# Mutations in a minibinder against bacterial dihydrofolate reductase

The target is a bacterial dihydrofolate reductase, the enzyme that reduces dihydrofolate to tetrahydrofolate. Its binding site combines exposed loops with a hydrophobic patch bordered by basic side chains. The binder has 78 residues, forming three helices and a short tail.

Target sequence: MELILAAAVAANGALGKNNQLLWHLPNDFKHFKQLTMGQTLLMGRKTFESLPGLLPGRVHWVISRQTNYKAPEGVRVFADLNEVLATNYDAPLYVIGGGEIYRQTIDLADTLEITQVDATPEADVFFPKIDTNVWHLDWEEKHPADEKHQHSYTFKRYLKIKNNKAR

Starting binder sequence: MSVEERIEYYKKLLEEARKKGIDLEKFREVIDRIMELIDGLEEELEISEDKEKIEKKLEKVFDLADEIVMAFLMANPQ

Predicted structure:
């Protein structure tokens, strides 16, 4: 499997605060849709339960420690990350949160698809630090603030440095 | 999924979104507006001679509903 983390992250590392949008970036919604359409999404139970329904055109994989967790038809449930890694899934797997799942997966990931938002809001949840000794910035696309975007933002792709023997 | 099944799916999704809510001004108004658009296009679809044109309009409205789900994802990164 190719493990990809997708997240919008503020300059101070902020991801979110208690059911509040920290920013409204329509082009980031389009970017996320373009990255993930037709793909399999991996998320924690709390993230999954926060959604009002399934994201169309995407397969949902949910990590839950709850025994016999009941999920809608077509949603696959795993007890922990090790069960996910034990699959013979031979395709991209997009990690979309929450903060605990990002923290468990970042050291195992192949790619980080980060939207860097030029804001420093107060937050309760933070993305793990991106160590530039481990992660190489492969591509970026800068976007200024405008009428529809309160903040400037940059789409960034990080690839894990391959000459590192860490696994 | 047929267009009729997709309409029903998105109506249920928007009702659930309205119940859950996000701490965002005008959120319920946005949900209600999207629902009104779906209802209107559903009525047009039943009587239209050019159903493909109405279905293309529905796709744009379904994209707005998809953005609602992504807003919940971004608001709740726990």
């Amino acid at each position: 499997m190719e493990l990809i983390l997708a997240a919008a992250v503020a300059a101070n590392g902020a991801l979110g605060k208690n059911n509040q949008l920290l920013w409204h970036l329509p082009n980031d919604f389009k970017h996320f849709k373009q990255l993930t359409m037709g793909q399999t999404l991996l998320m924690g139970r709390k993230t999954f339960e926060s959604l009002p329904g399934l994201l169309p055109g995407r397969v949902h994989w949910v990590i839950s420690r709850q025994t016999n967790y009941k999920a809608p038809e077509g949603v696959r449930v795993f007890a922990d990350l090790n069960e996910v890694l034990a699959t013979n899934y031979d395709a991209p797997l997009y990690v979309i949160g929450g903060g605990e799942i990002y923290r468990q997966t970042i050291d195992l990931a192949d790619t980080l698809e980060i939207t860097q938002v030029d804001a420093t809001p107060e937050a309760d949840v933070f993305f793990p630090k991106i160590d530039t000794n481990v992660w190489h910035l492969d591509w970026e696309e800068k976007h200024p603030a405008d009428e529809k975007h309160q903040h400037s933002y940059t789409f960034k792709r990080y690839l894990k440095i391959k000459n590192n023997k860490a696994r | 999924m047929s267009v009729e099944e997709r309409i029903e799916y998105y109506k249920k999704l928007l009702e659930e979104a309205r119940k859950k809510g996000i701490d965002l001004e005008k959120f319920r108004e946005v949900i209600d507006r999207i629902m009104e658009l779906i209802d209107g296009l559903e009525e047009e679809l039943e009587i239209s001679e050019d159903k493909e044109k109405i279905e293309k309009k529905l796709e744009k409205v379904f994209d707005l509903a998809d953005e609602i789900v992504m807003a919940f994802l971004m608001a709740n990164p726990q």

All structures and binding effects described here are computed, not observed experimentally. In the starting model, binder helix 1 lies along target residues E49 to P56, helix 3 covers target F29, F32 and L55, and the tail reaches target G99 and V125. Each round tests a mutation in the working design, the best sequence up to that point.

## Round 1: R18→I

Binder R18, in helix 1, has no persistent contact with the target. Swapped into the starting sequence, R18→I is predicted to boost binding, and the variant becomes the working design.

I18 rests against target L21 and H24, which plausibly suit a nonpolar neighbour. The binder also shifts: its Y9, Y10 and L13 lose contacts, while its L24 and R28 engage target E49, S50 and P52. The gain may reflect this rearrangement as well as the local packing.

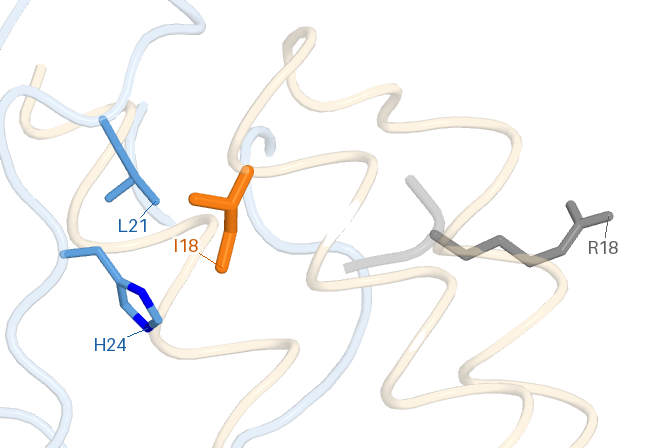
R18→I near target L21 and H24, with the old binder superposed on the new pose (old side chain gray, new orange, target residues blue). Only one of the repeated predictions is pictured each time, with dashes for its possible hydrogen bonds; a bond that most other predictions lack is treated as absent in the text.

## Round 2: D66→Q

Binder D66, in helix 3, lies against target K33 and forms a salt bridge with R58. With D66→Q, the binder is predicted to grip the target far worse, and D66 stays.

The variant cannot be placed reliably on the target, so its contacts are unknown. Losing the negative charge beside these basic residues is the likely cause.

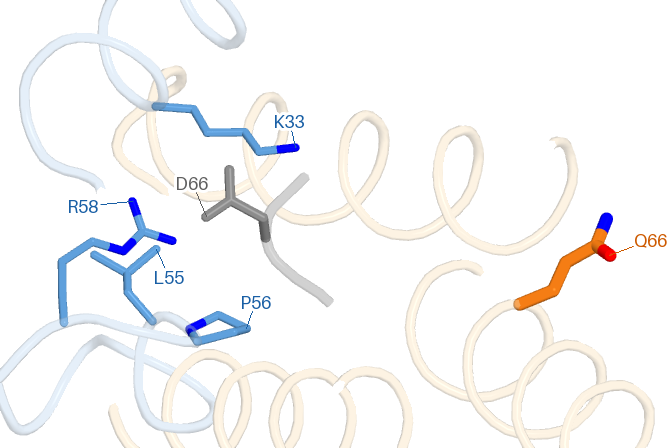
D66→Q with the variant superposed on the earlier pose, beside target K33, L55, P56 and R58.

## Round 3: Q78→V

The binder's terminal Q78 touches target V125. In the model, Q78→V seems not to matter for binding, and it is not kept.

V78 instead meets target K46 and makes a backbone hydrogen bond with G99. The chain end apparently trades one arrangement for another of similar value.

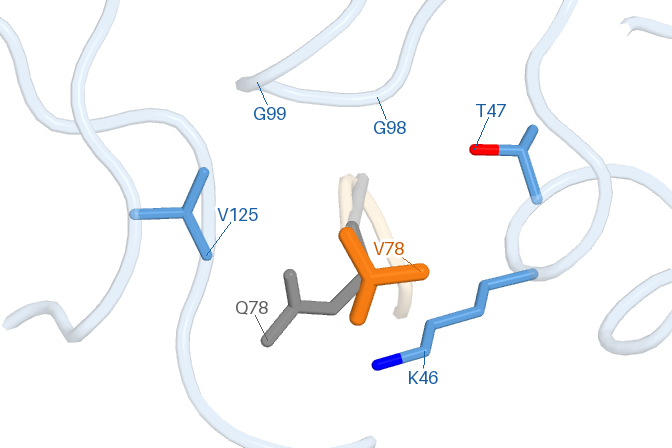
Q78→V among target K46, T47, G98, G99 and V125.

## Round 4: D66→E

This mutation lengthens the binder acid that pairs with target R58 and touches K33. Introduced into the working design, D66→E is predicted to impair binding and is dropped.

E66 forms salt bridges with both K33 and R58, but binder L24 loses its packing against target S50 and P52. The extra methylene may displace the binder, which would explain why preserving the charge is insufficient.

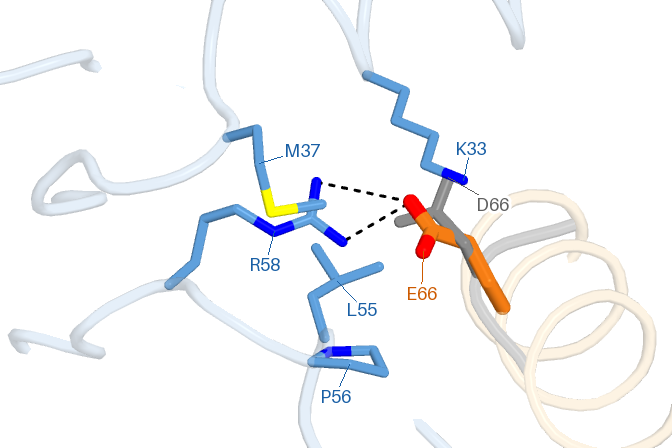
D66→E beside target K33, M37, L55, P56 and R58.

## Round 5: I18→L

Binder I18 sits against target L21 and H24. With I18→L, the modelled grip is about the same, so isoleucine remains.

Leucine reaches the same partners, suggesting that this patch accepts either branching pattern.

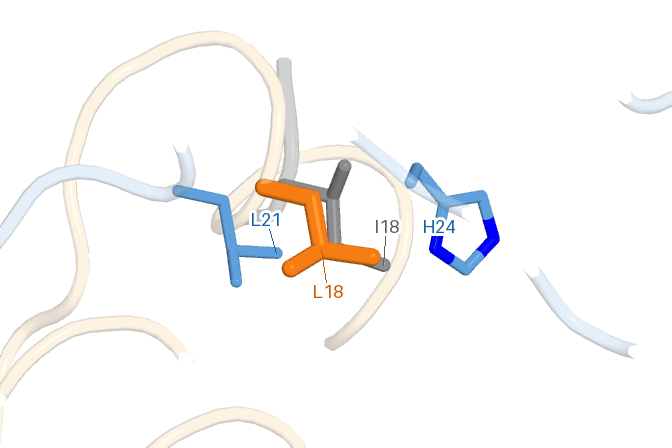
I18→L next to target L21 and H24.

## Round 6: F27→L

Binder F27, in helix 2, leans on target P52. By prediction, F27→L seems to hurt binding severely, and it is discarded.

L27 makes no lasting target contact, and binder L24 separates from target S50 and P52. Aromatic rings pack well against proline, and the smaller leucine probably cannot hold this region in place.

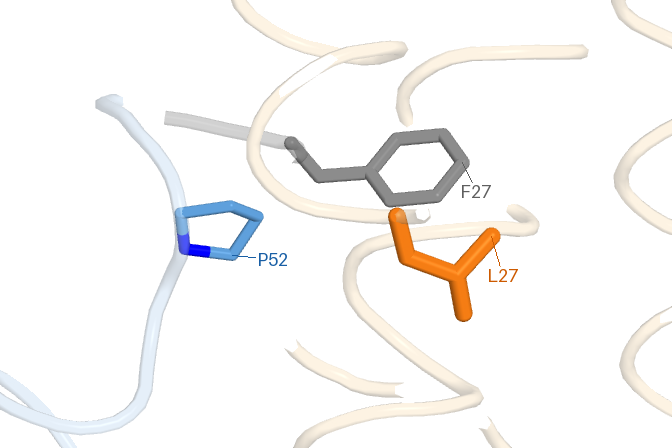
F27→L shown with target P52.

## Round 7: I31→V

Binder I31, a turn further along helix 2, also touches target P52. Placed in the working design, I31→V leaves predicted binding essentially unaltered and is not adopted.

Valine still reaches P52, so the missing methyl group appears dispensable.

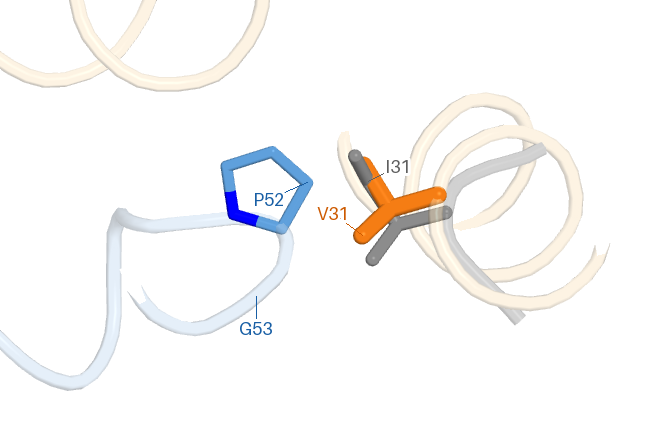
I31→V near target P52 and G53.

## Round 8: D66→M

Here methionine replaces the binder aspartate facing target K33 and R58. With D66→M, the binder is expected to hold the target far more weakly, and the working design is unchanged.

No reliable bound arrangement emerges. Both neutral replacements incur large penalties, beyond that of glutamate, which points to a need for negative charge.

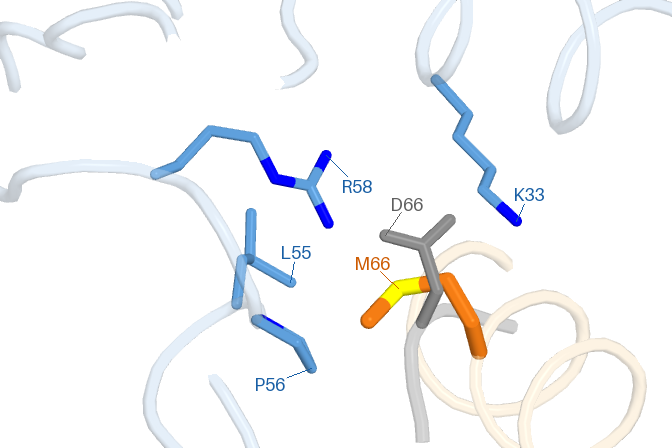
D66→M with target K33, L55, P56 and R58.

## Round 9: P77→A

In the binder's tail, P77 contacts target L15 and G16 and hydrogen bonds to G99 through the backbone. P77→A seems to make little difference to computed binding, and proline is retained.

A77 only grazes the surrounding residues. The thinner contacts do not explain the neutral result, although the tail may simply contribute little.

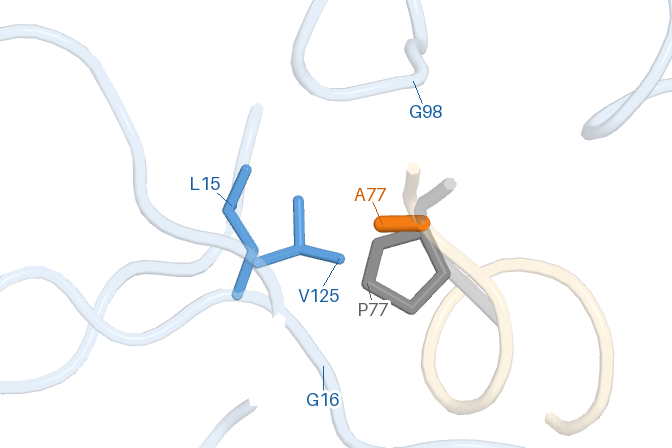
P77→A among target L15, G16, G98 and V125.

## Round 10: M35→L

Binder M35, in helix 2, has no regular partner on the target. Swapped into the working design, M35→L does not appreciably alter predicted binding and is set aside.

L35 likewise stays out of sustained contact, as expected for a conservative change away from the main interface.

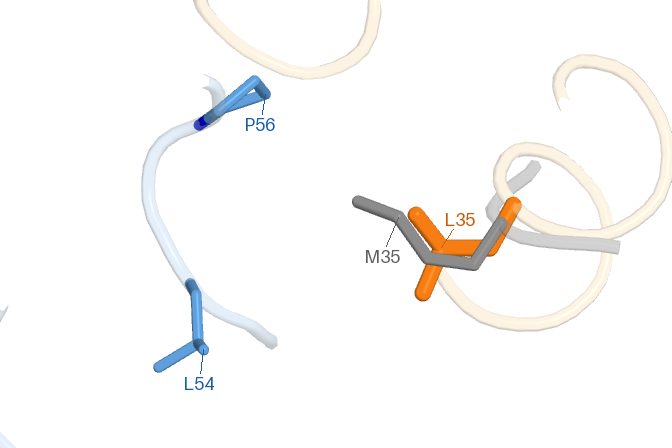
M35→L shown with target L54 and P56.

## Round 11: A71→L

Binder A71, in helix 3, touches target F29. With A71→L, the binder is predicted to grip the target better, and the mutation joins R18→I in the working design.

L71 extends to target L21. The larger side chain probably buries hydrophobic surface that alanine leaves uncovered.

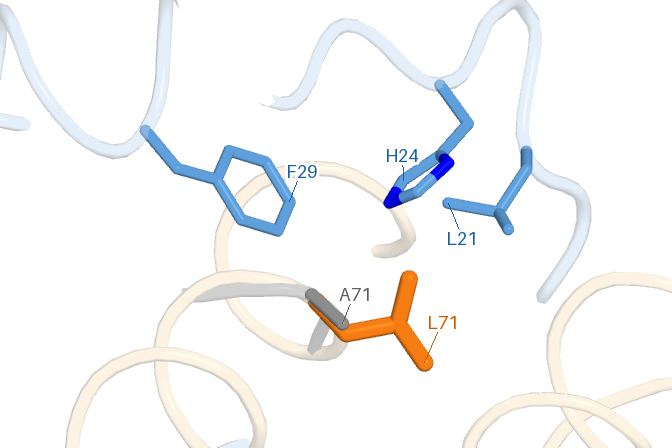
A71→L beside target L21, H24 and F29.

## Round 12: F27→L with L71 present

In the updated working design, binder F27 still rests on target P52. F27→L again seems to hurt modelled binding greatly, and phenylalanine stays.

L27 fails to maintain contact, binder L24 again leaves target S50 and P52, and binder I18 loses target L21. The same penalty in both backgrounds supports an anchoring role for the ring.

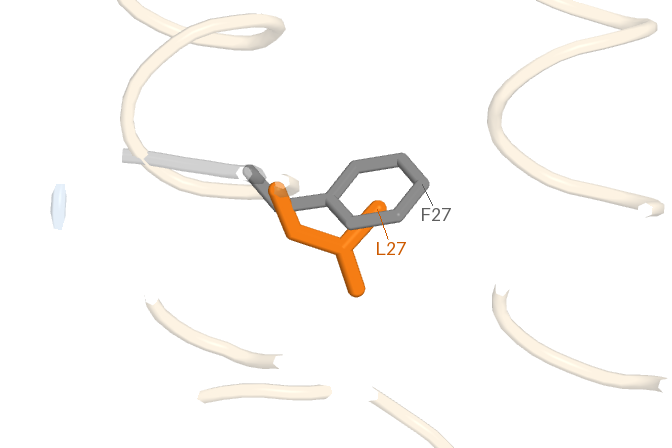
F27→L with the old binder superposed on the new pose and no target residue close enough to draw.

## Round 13: M74→R

Binder M74, near the end of helix 3, lies against target F29. Added to the working design, M74→R is predicted to strengthen binding and is carried forward.

R74 keeps the F29 contact, reaches target A8 and forms a salt bridge with target D28. Arginine likely suits this site because its aliphatic stem can pack while its charged tip meets the acid. Binder N76 also gains a hydrogen bond to target N19, while binder I18 parts from target L21.

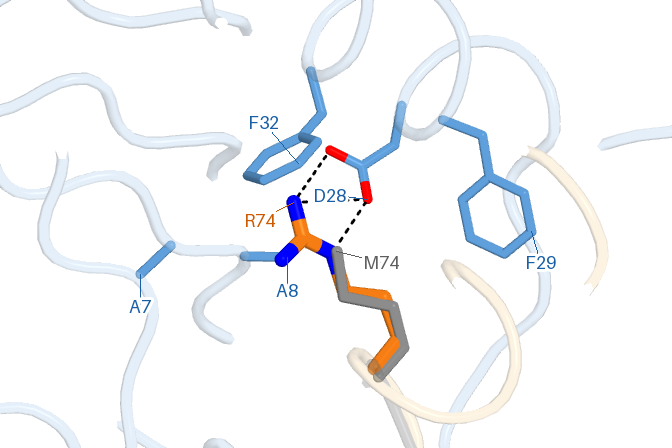
M74→R among target A7, A8, D28, F29 and F32.

## Round 14: R28→S

Binder R28, in helix 2, hydrogen bonds to the backbone of target E49 and touches P52. With R28→S, the predicted grip is weaker, so arginine remains.

S28 has no stable target contact and is probably too short to span the gap. Binder Y9 and L13 regain contacts, but binder I18, I22 and L24 lose some, suggesting that R28 helps set the binder's orientation.

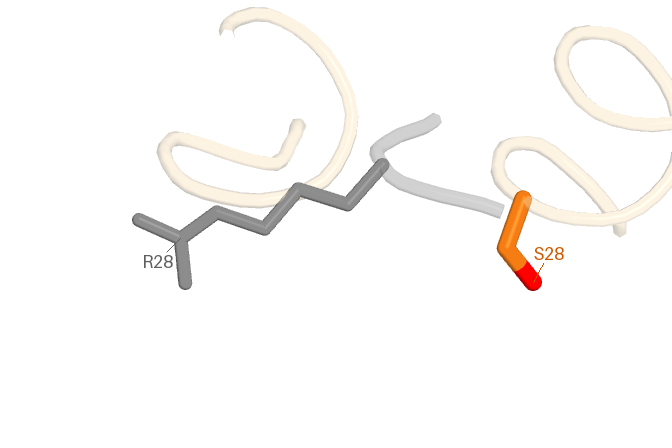
R28→S with the old binder overlaid on the new pose and no target residue within drawing range.

## Round 15: L24→R

Binder L24, early in helix 2, nestles against target S50, L51 and P52. In the model, L24→R seems to hurt binding, and it is not kept.

R24 retains these partners and adds a hydrogen bond to the backbone of target E49, so contacts alone do not explain the loss. Partial burial of a charge is one possible cost.

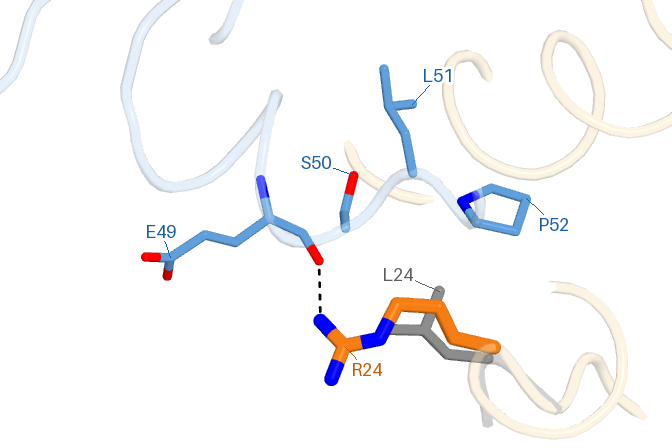
L24→R along target E49, S50, L51 and P52.

## Round 16: L24→S

Serine now replaces the same binder leucine against target S50 to P52. Swapped into the working design, L24→S is predicted to impair binding, and leucine stays.

S24 only brushes S50 and P52, and binder I22 loses target N19. Together with the arginine result, this suggests that the position needs nonpolar bulk.

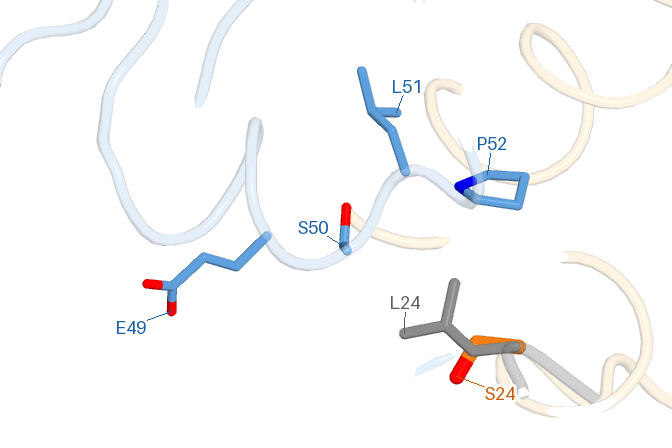
L24→S along target E49, S50, L51 and P52.

## Final design: R18→I/A71→L/M74→R

The best design is the one obtained in round 13. It is predicted to bind far better than the starting sequence, and its interface is modelled with confidence.

Final binder sequence: MSVEERIEYYKKLLEEAIKKGIDLEKFREVIDRIMELIDGLEEELEISEDKEKIEKKLEKVFDLADEIVMLFLRANPQ

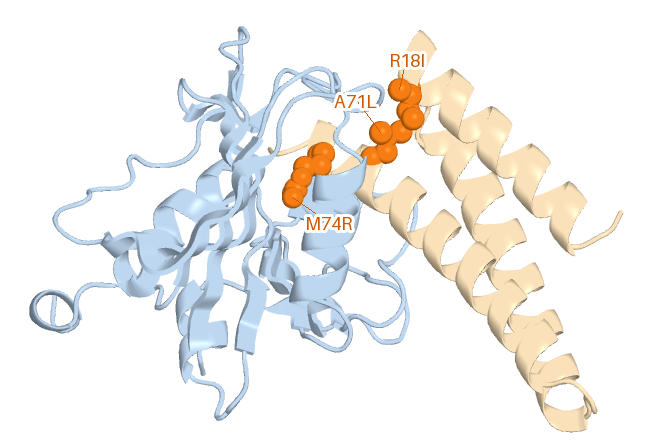
The final complex, with the target pale blue, the binder pale orange and the side chains of R18→I/A71→L/M74→R as orange spheres.

## What the target asks of a binder

The predictions favour a hydrophobic face on helix 3 flanked by complementary charges. Binder V69, M70, F72 and L73, none of them mutated here, cover the target surface around F29, F32, L51, L55 and I96, and leucine at position 71 extends this face to target L21. Aspartate is favoured at binder position 66, opposite target R58, and arginine at 74, opposite target D28.

Around target P52, the models prefer leucine at binder position 24, an aromatic ring at 27 and an arginine at 28 that reaches the target backbone. Position 18 takes isoleucine or leucine beside target H24. Positions 31, 35, 77 and 78 tolerate the mutations tested without predicted gain.

The predictions argue against neutralising or lengthening binder D66, exchanging F27 for leucine, shortening R28 to serine, or placing a charged or small polar residue at position 24.